# Mutating an antibody Fv against an ArsR-type helix-turn-helix protein

The target is an HTH arsR-type domain-containing protein, possibly just one domain of it. The binding site spans several helices, neighboring strands and loops.

Target sequence: MSSTESPDLTRMRQSADEAGRLLKALGNPDRLLLLCLLSQGESHVGGLEERLGIGQPTLSQQLGVLRREGLVETRKDGKQVYYRISSPQALAVIQTLYRLYCAEDGQ

Starting Fv: VH: EVQLVESGGGLVQPGGSLRLSCAASGFNLRYYRIHWVRQAPGKGLEWVASIWPFFDLTYYADSVKGRFTISADTSKNTAYLQMNSLRAEDTAVYYCARLWDLLHPDEDYWGQGTLVTVSS VL: DIQMTQSPSSLSASVGDRVTITCRASQSSSKFLAWYQQKPGKAPKLLIYSASSLASGVPSRFSGSRSGTDFTLTISSLQPEDFATYYCQQISLESVTFGQGTKVEIK

Backbone model:
């Protein structure tokens, strides 16, 4: 029996762990820019490499982090692998960051 | 109050050139994709080109590649569409738009359009 | 080259009718689909984004749904102001595609 910690506190700790993992996955400028591009639609590796100037194997490593953490998902179309955003939480954070850092200069 | 205002439309002969402007206000053009979408009289909507100044990314519909150039002057908060080698089928109302996307899912803004007529 | 086949091209309906418009994408399913309404002489207006999310200020009689590559716009009870042309739209990083349009006319 665990009478020292309520079910509410246990659930809060689990949520904090999940949020912490999300923030760690987002805490890289290259990964943030990748998610910005993917907000416009799915894309394959070559398309992302061309736009961001991130070469291999670094690009594949960053996409791997995003996929492993559940922030993007893939589909295959022939030999091409397409990436798309799959996490509503990641999307909400990126929307907030974009609003905070990019939206206010439009006067 | 996001606003987009197109200008520069008019009558031009086939083979001629015309430059459209899209003046943006209420947001910083640098950080948003701007699109040109056209509509021929009595016809549907056709996407033409887009620019995302922050990433220096431009894209074109196959029907205009090599003839049209989209650009932006972020210091003037204005996008442009340079149209060369114009054809009769380019006759349309040209809209400038900031379309929805996953970063801005409920944000969709269009200008009122500017008419381009390509006729002898 | 992404193609979208929108059907029907036109329909006649009475006030109060349930109207269904379908858009089929030529590529794999995507959440980057939207529905637009356009009245003569006006710019298009966003109705539905991300396949099924209702845009701000749009009446709840409009709804969107997806089954695979088939997307549907439904107007549950047609009103006089709903006689217009409707377009589906798919966005991607490299292009934007509109359906051919569906004109909804009064019977």

H: and L: mark the binder's heavy and light chains, each numbered sequentially; unprefixed residues belong to the target. All structures and binding outcomes here come from computation, not experiment. Each mutant is compared with the template, the best design so far.

## H:L57M

H:L57 in CDR-H2 rests against R51. With methionine, predicted affinity is about unchanged, so the template stays. The longer side chain keeps R51 and reaches L37, apparently to little benefit.

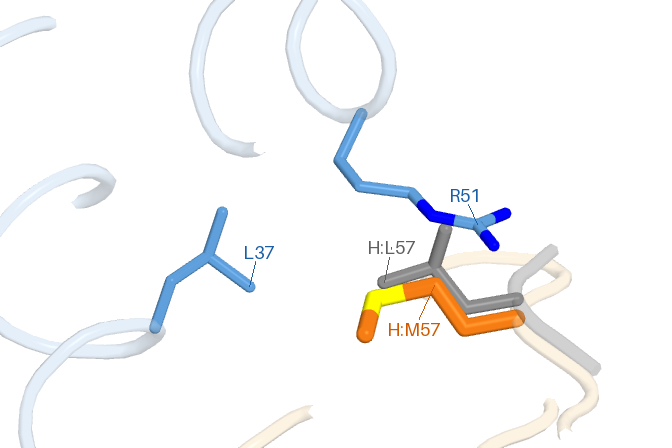
H:L57M beside L37 and R51, with the old side chain gray, the new one orange and target residues blue. Only one of the repeated predictions is pictured each time, with dashes for its possible hydrogen bonds; the text goes by what most predictions agree on, which may be fewer bonds.

## L:F32Y

L:F32 in CDR-L1 lies against Q40 and G41. The tyrosine mutant is expected to be a stronger binder and becomes the template. It keeps those contacts, adds E42 and R84, and hydrogen-bonds to the L38 backbone. The added hydroxyl probably anchors a ring that already fits.

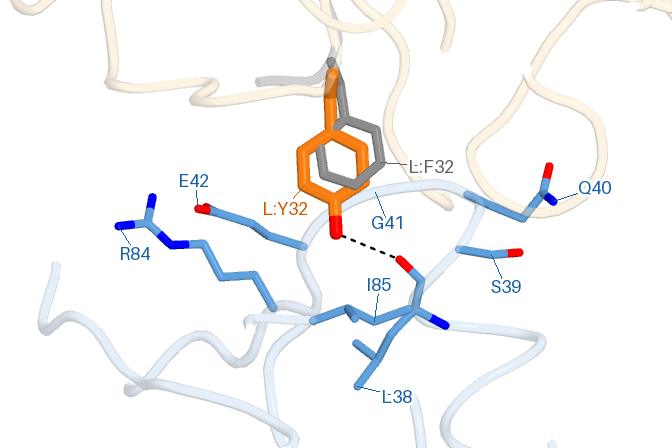
L:F32Y with L38, Q40, G41, E42 and R84.

## H:Y31W

H:Y31 in CDR-H1 contacts Y98 and C102, and its backbone hydrogen-bonds to Y98. Tryptophan leaves predicted affinity similar and is not kept. It preserves these interactions and bonds to the C102 backbone, while light-chain contacts shift away from Q40. Either aromatic seems acceptable.

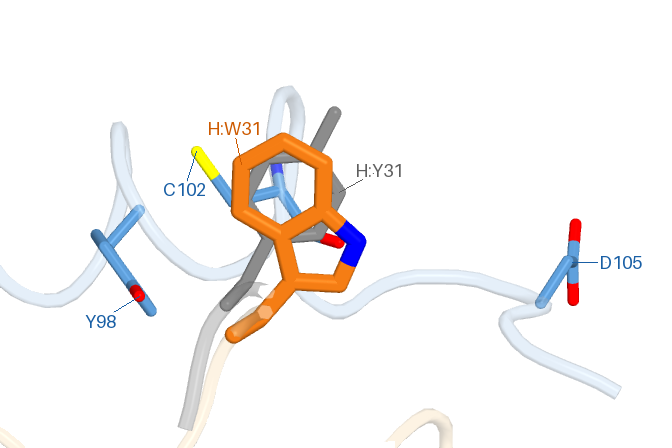
H:Y31W near Y98 and C102.

## H:L103H + L:Q27N

H:L103 in CDR-H3 sits against S39, I94 and Y98; L:Q27 in CDR-L1 only grazes R75 and D77. Predicted affinity is lower, and the pair is dropped. Histidine hydrogen-bonds to S39 but loses I94, asparagine stays peripheral, and L:Y32 loses its L38 bond. Trading hydrophobic contact for polarity may be the cost, though neither mutation is isolated.

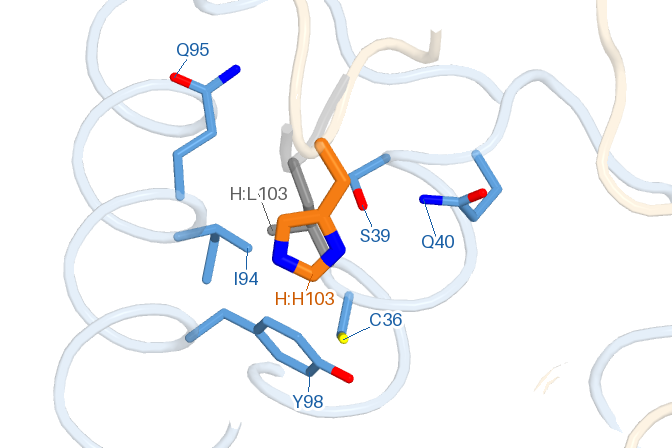
H:L103H among S39, I94 and Y98.

## H:Y32W

H:Y32 in CDR-H1 brushes Y98 and A103. Tryptophan makes no clear difference to predicted affinity, and the template stands. The larger ring only skims Y98 and C102, so its extra surface probably goes unused.

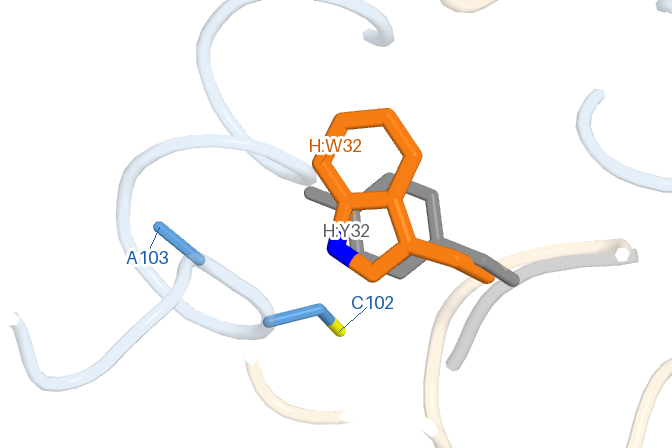
H:Y32W near C102 and A103.

## H:D101N + L:S92L

H:D101 in CDR-H3 hydrogen-bonds to Q40, while L:S92 in CDR-L3 makes a backbone-to-backbone bond with it. This mutant is expected to be a stronger binder, and both mutations carry forward.

Asparagine keeps the Q40 bond without a charge. Leucine gives up the backbone bond and leans on E42, and the heavy chain gains contacts with C102 and E104. Removing a charge or adding nonpolar surface could each help; the credit cannot be divided.

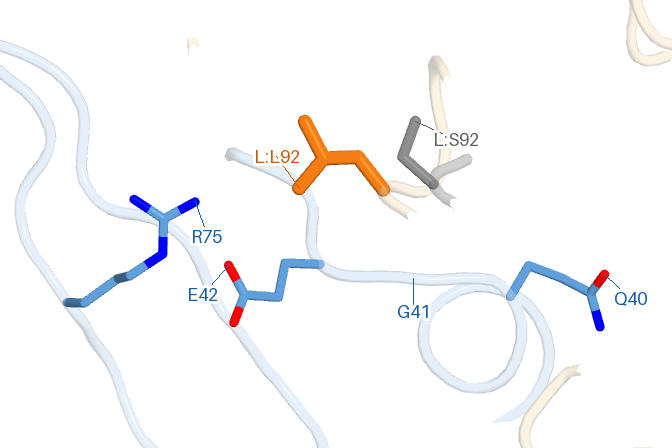
L:S92L beside Q40, G41 and E42.

## H:P105F

H:P105 in CDR-H3 has only a glancing contact with Q95. Phenylalanine gives lower predicted affinity and is discarded. It does settle against Q95, but H:Y31 loses E104. Proline's restraint on the loop may matter more than the added contact.

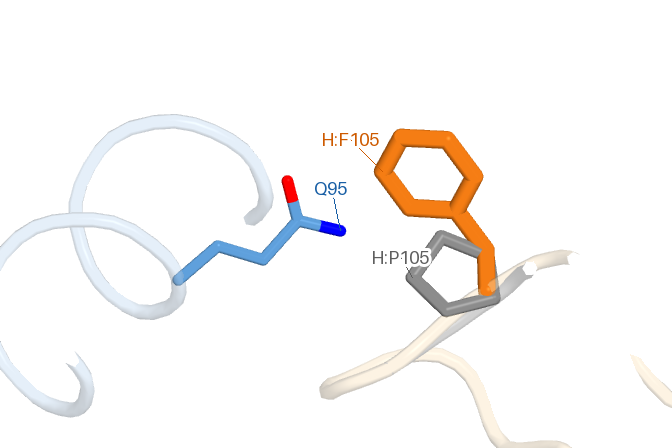
H:P105F next to Q95.

## H:Y31A + H:L103A

In this template, H:Y31 touches Y98, C102, A103 and E104, and H:L103 touches I94, Q95 and Y98. The double alanine is expected to be a weaker binder and is set aside. H:A31 retains only the backbone bond to Y98, H:A103 hardly reaches the target, and CDR-H2 loses contacts too. Lost packing is the likely cause, with each position's share unknown.

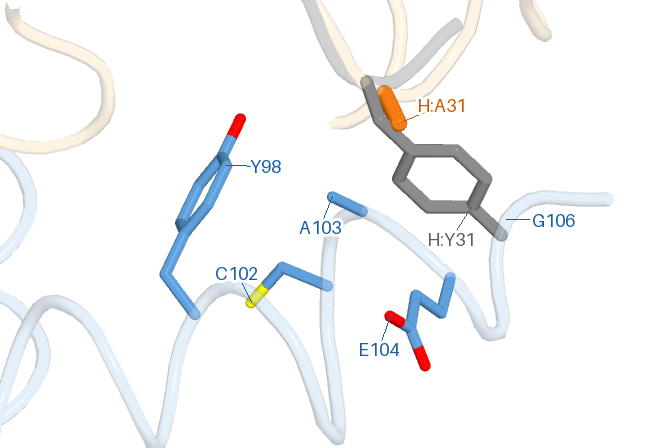
H:Y31A with Y98, C102, A103 and E104.

## L:I91L

L:I91 in CDR-L3 sits at the fringe of Q40, G41 and E42. Predicted affinity is higher with leucine, which joins the template. Its contacts are just as faint and do not explain the gain. The different branching might seat the surrounding loops better.

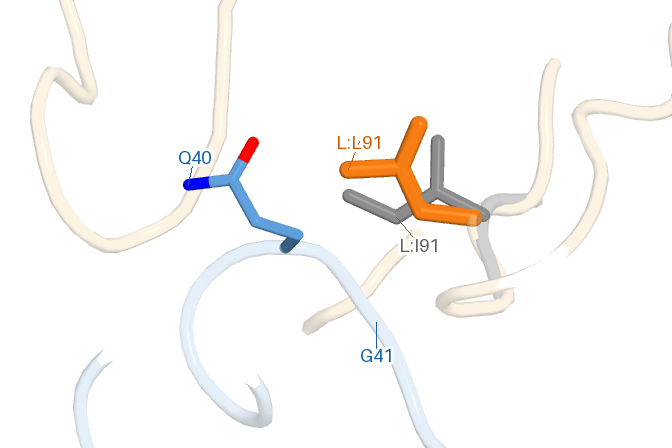
L:I91L near Q40 and G41.

## H:Y59D

H:Y59 in CDR-H2 lies along R51 and hydrogen-bonds to it. With aspartate, predicted affinity holds roughly level, so tyrosine stays. A salt bridge to R51 replaces the ring's interactions, apparently an even trade.

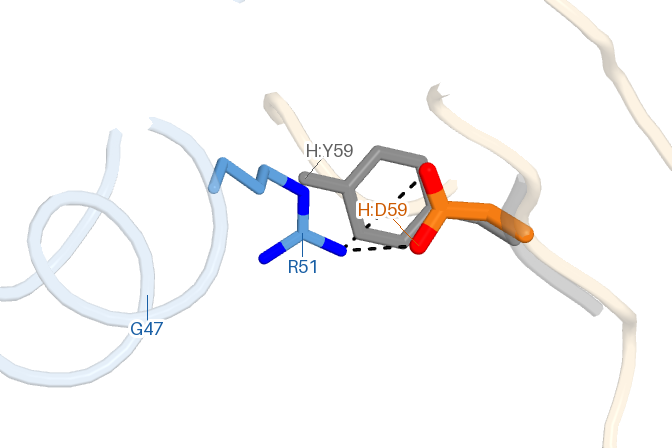
H:Y59D with G47 and R51.

## H:L102Q + L:S29D

H:L102 in CDR-H3 nestles against S39 and L91, with backbone bonds to S39 and Q95. The backbone of L:S29 in CDR-L1 bonds to R84. Together the mutations give lower predicted affinity, and neither is kept. Glutamine retains leucine's contacts and aspartate forms a salt bridge with R84, but the light chain's N-terminus loses R75 and D77. A polar amide beside L91 may be unfavorable, though either mutation could be responsible.

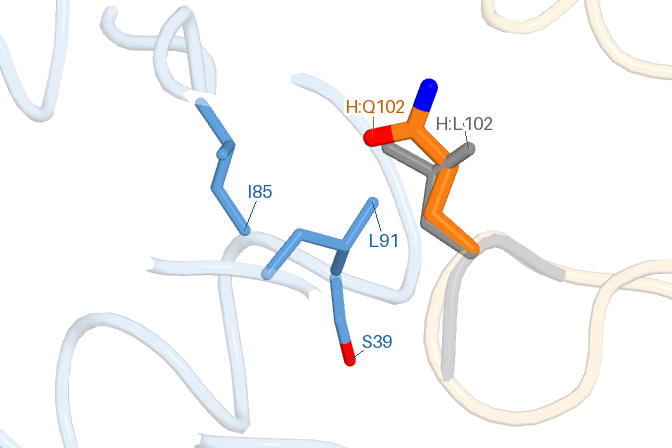
H:L102Q among S39, I85 and L91.

## L:L91F

L:L91 makes only light contact with Q40, G41 and E42. The phenylalanine mutant is expected to be a weaker binder, so leucine remains. The ring presses against Q40 and G41, while L:L93 loses Q40. Given leucine's edge over isoleucine too, this position seems to depend on shape more than contact area.

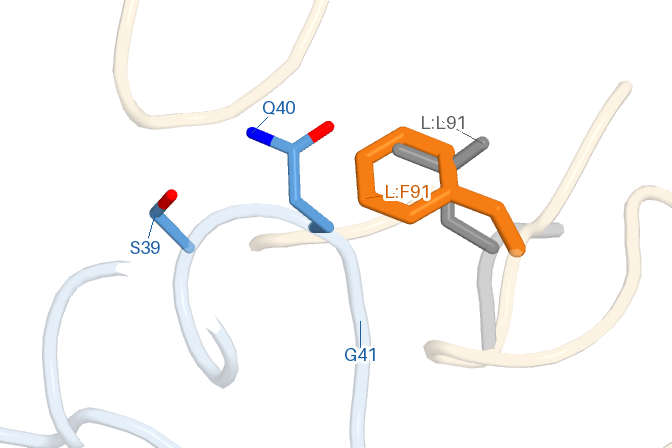
L:L91F beside S39, Q40 and G41.

## H:Y31R + H:L102H

H:Y31 covers Y98 and C102, and H:L102 sits against S39 and L91. Predicted affinity is lower for the pair, leaving the template unchanged. Arginine gains a salt bridge to E104 and a bond to the C102 backbone but no longer stacks against Y98; histidine keeps leucine's contacts. Losing the aromatic contact or placing a polar ring by L91 could each account for it.

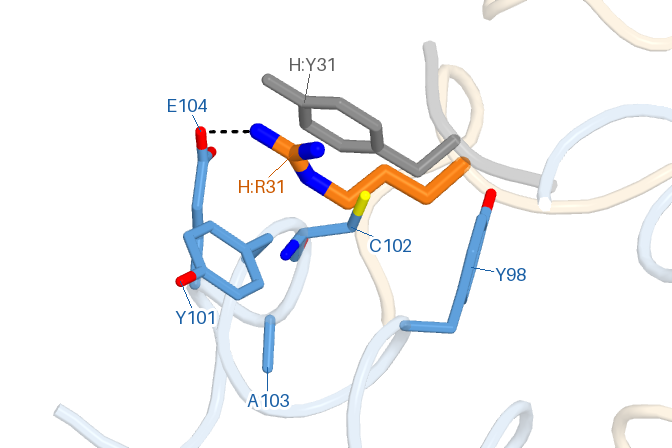
H:Y31R with Y98, C102 and E104.

## L:Y32F

L:Y32 now hydrogen-bonds to the backbones of L38 and I85 and touches G41, E42 and R84. Reverting to phenylalanine is expected to make a weaker binder, so tyrosine is retained. The ring still lies along S39 through E42, but both bonds and the R84 contact disappear. That supports the hydroxyl as the useful feature.

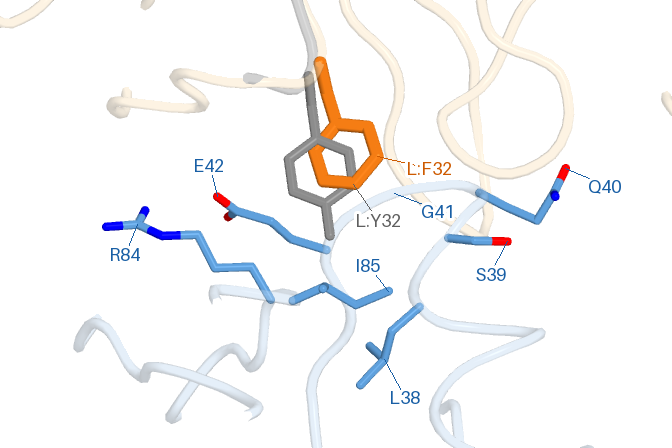
L:Y32F with L38, S39 through E42, R84 and I85.

## H:W52Y + L:Y32W

H:W52 in CDR-H2 contacts C36, L37, Q40 and Y98, hydrogen-bonding to the last; L:Y32 bonds to the L38 and I85 backbones. Predicted affinity is far lower, and the mutant is rejected. No reliable binding pose emerges, so new contacts cannot be described. Shrinking one well-fitted aromatic while enlarging another may disrupt the fit, but the effects cannot be separated.

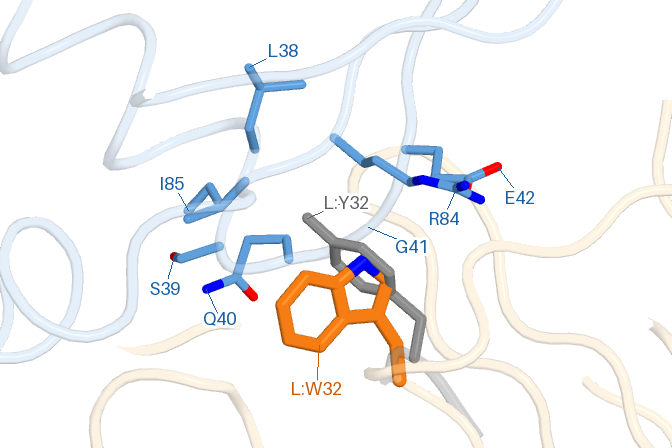
L:Y32W laid onto the earlier design's pose, near L38, G41, E42, R84 and I85.

## H:F54L + H:D56E

In CDR-H2, H:F54 touches C102 and H:D56 just brushes R51. Predicted affinity is essentially the same, and the template stays. Leucine contacts Y98 instead, and glutamate finds no lasting partner. These positions appear fairly tolerant, at least of this pair.

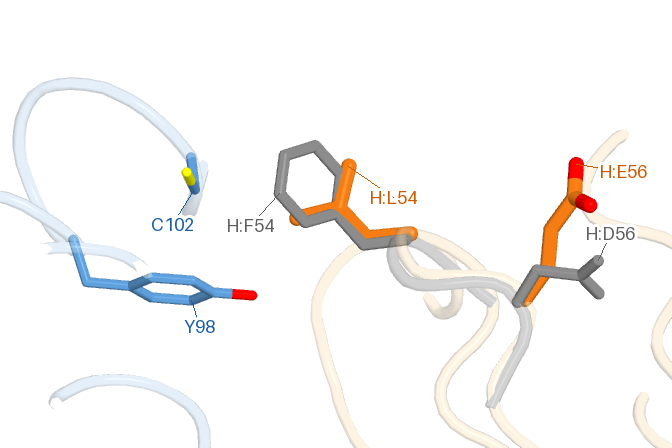
H:F54L + H:D56E, with Y98 and C102.

## H:L102E

H:L102 lies against S39 and L91, with its backbone bonded to S39 and Q95. The glutamate mutant is expected to be a much weaker binder and is dropped. Those local contacts persist, although light-chain contacts with R75, D77 and R84 are lost. The likely penalty is stripping water from an unpaired carboxylate beside hydrophobic L91.

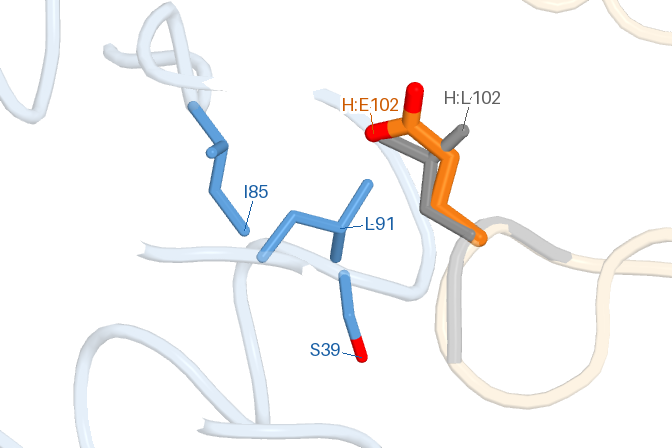
H:L102E among S39, I85 and L91.

## H:Y32V + H:L102F

H:Y32 rests on A103, and H:L102 on S39 and L91. Predicted affinity is much lower here, and neither mutation is adopted. Valine loses A103 and only grazes Y98, while phenylalanine keeps leucine's contacts. The ring may be too bulky for this spot, but the valine could also be to blame.

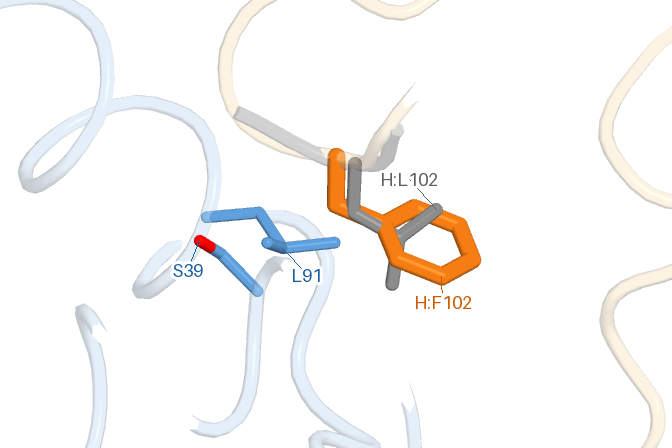
H:L102F beside S39 and L91.

## The resulting design

The best design carries H:D101N + L:F32Y + L:I91L + L:S92L. It is expected to be a much stronger binder than the starting Fv, and its interface is modelled with confidence.

Final Fv: VH: EVQLVESGGGLVQPGGSLRLSCAASGFNLRYYRIHWVRQAPGKGLEWVASIWPFFDLTYYADSVKGRFTISADTSKNTAYLQMNSLRAEDTAVYYCARLWNLLHPDEDYWGQGTLVTVSS VL: DIQMTQSPSSLSASVGDRVTITCRASQSSSKYLAWYQQKPGKAPKLLIYSASSLASGVPSRFSGSRSGTDFTLTISSLQPEDFATYYCQQLLLESVTFGQGTKVEIK

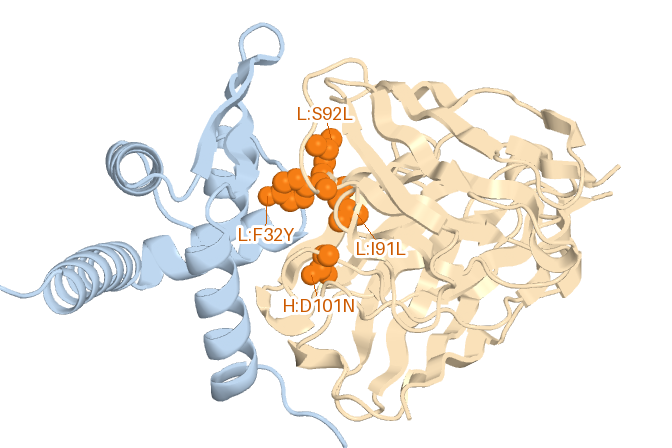
The final complex, with the target pale blue, the binder pale orange and side chains that differ from the start as orange spheres.

## What this target wants from a binder

The predictions favor hydrophobic coverage of the helices: H:W52 and H:F55 over C36 and L37, leucine at H:102 against L91, leucine at H:103 against I94 and Y98, and an aromatic at H:31. H:F55 is never mutated, and the case for H:W52 and H:L103 rests on contacts and double mutants. Every mutant replacing H:L102 has lower predicted affinity, though only glutamate is tested alone.

Around the Q40 to E42 stretch, they favor tyrosine at L:32, where it can bond to the target's backbone, leucine at L:91, and the H:N101 and L:L92 pair. The CDR-H2 positions facing R51 are more forgiving.

The modelling argues against a negative charge at H:102, and against phenylalanine at L:91 or H:105. New salt bridges to R51, R84 and E104 never accompany higher predicted affinity here, so an extra contact alone is poor grounds for keeping a mutation.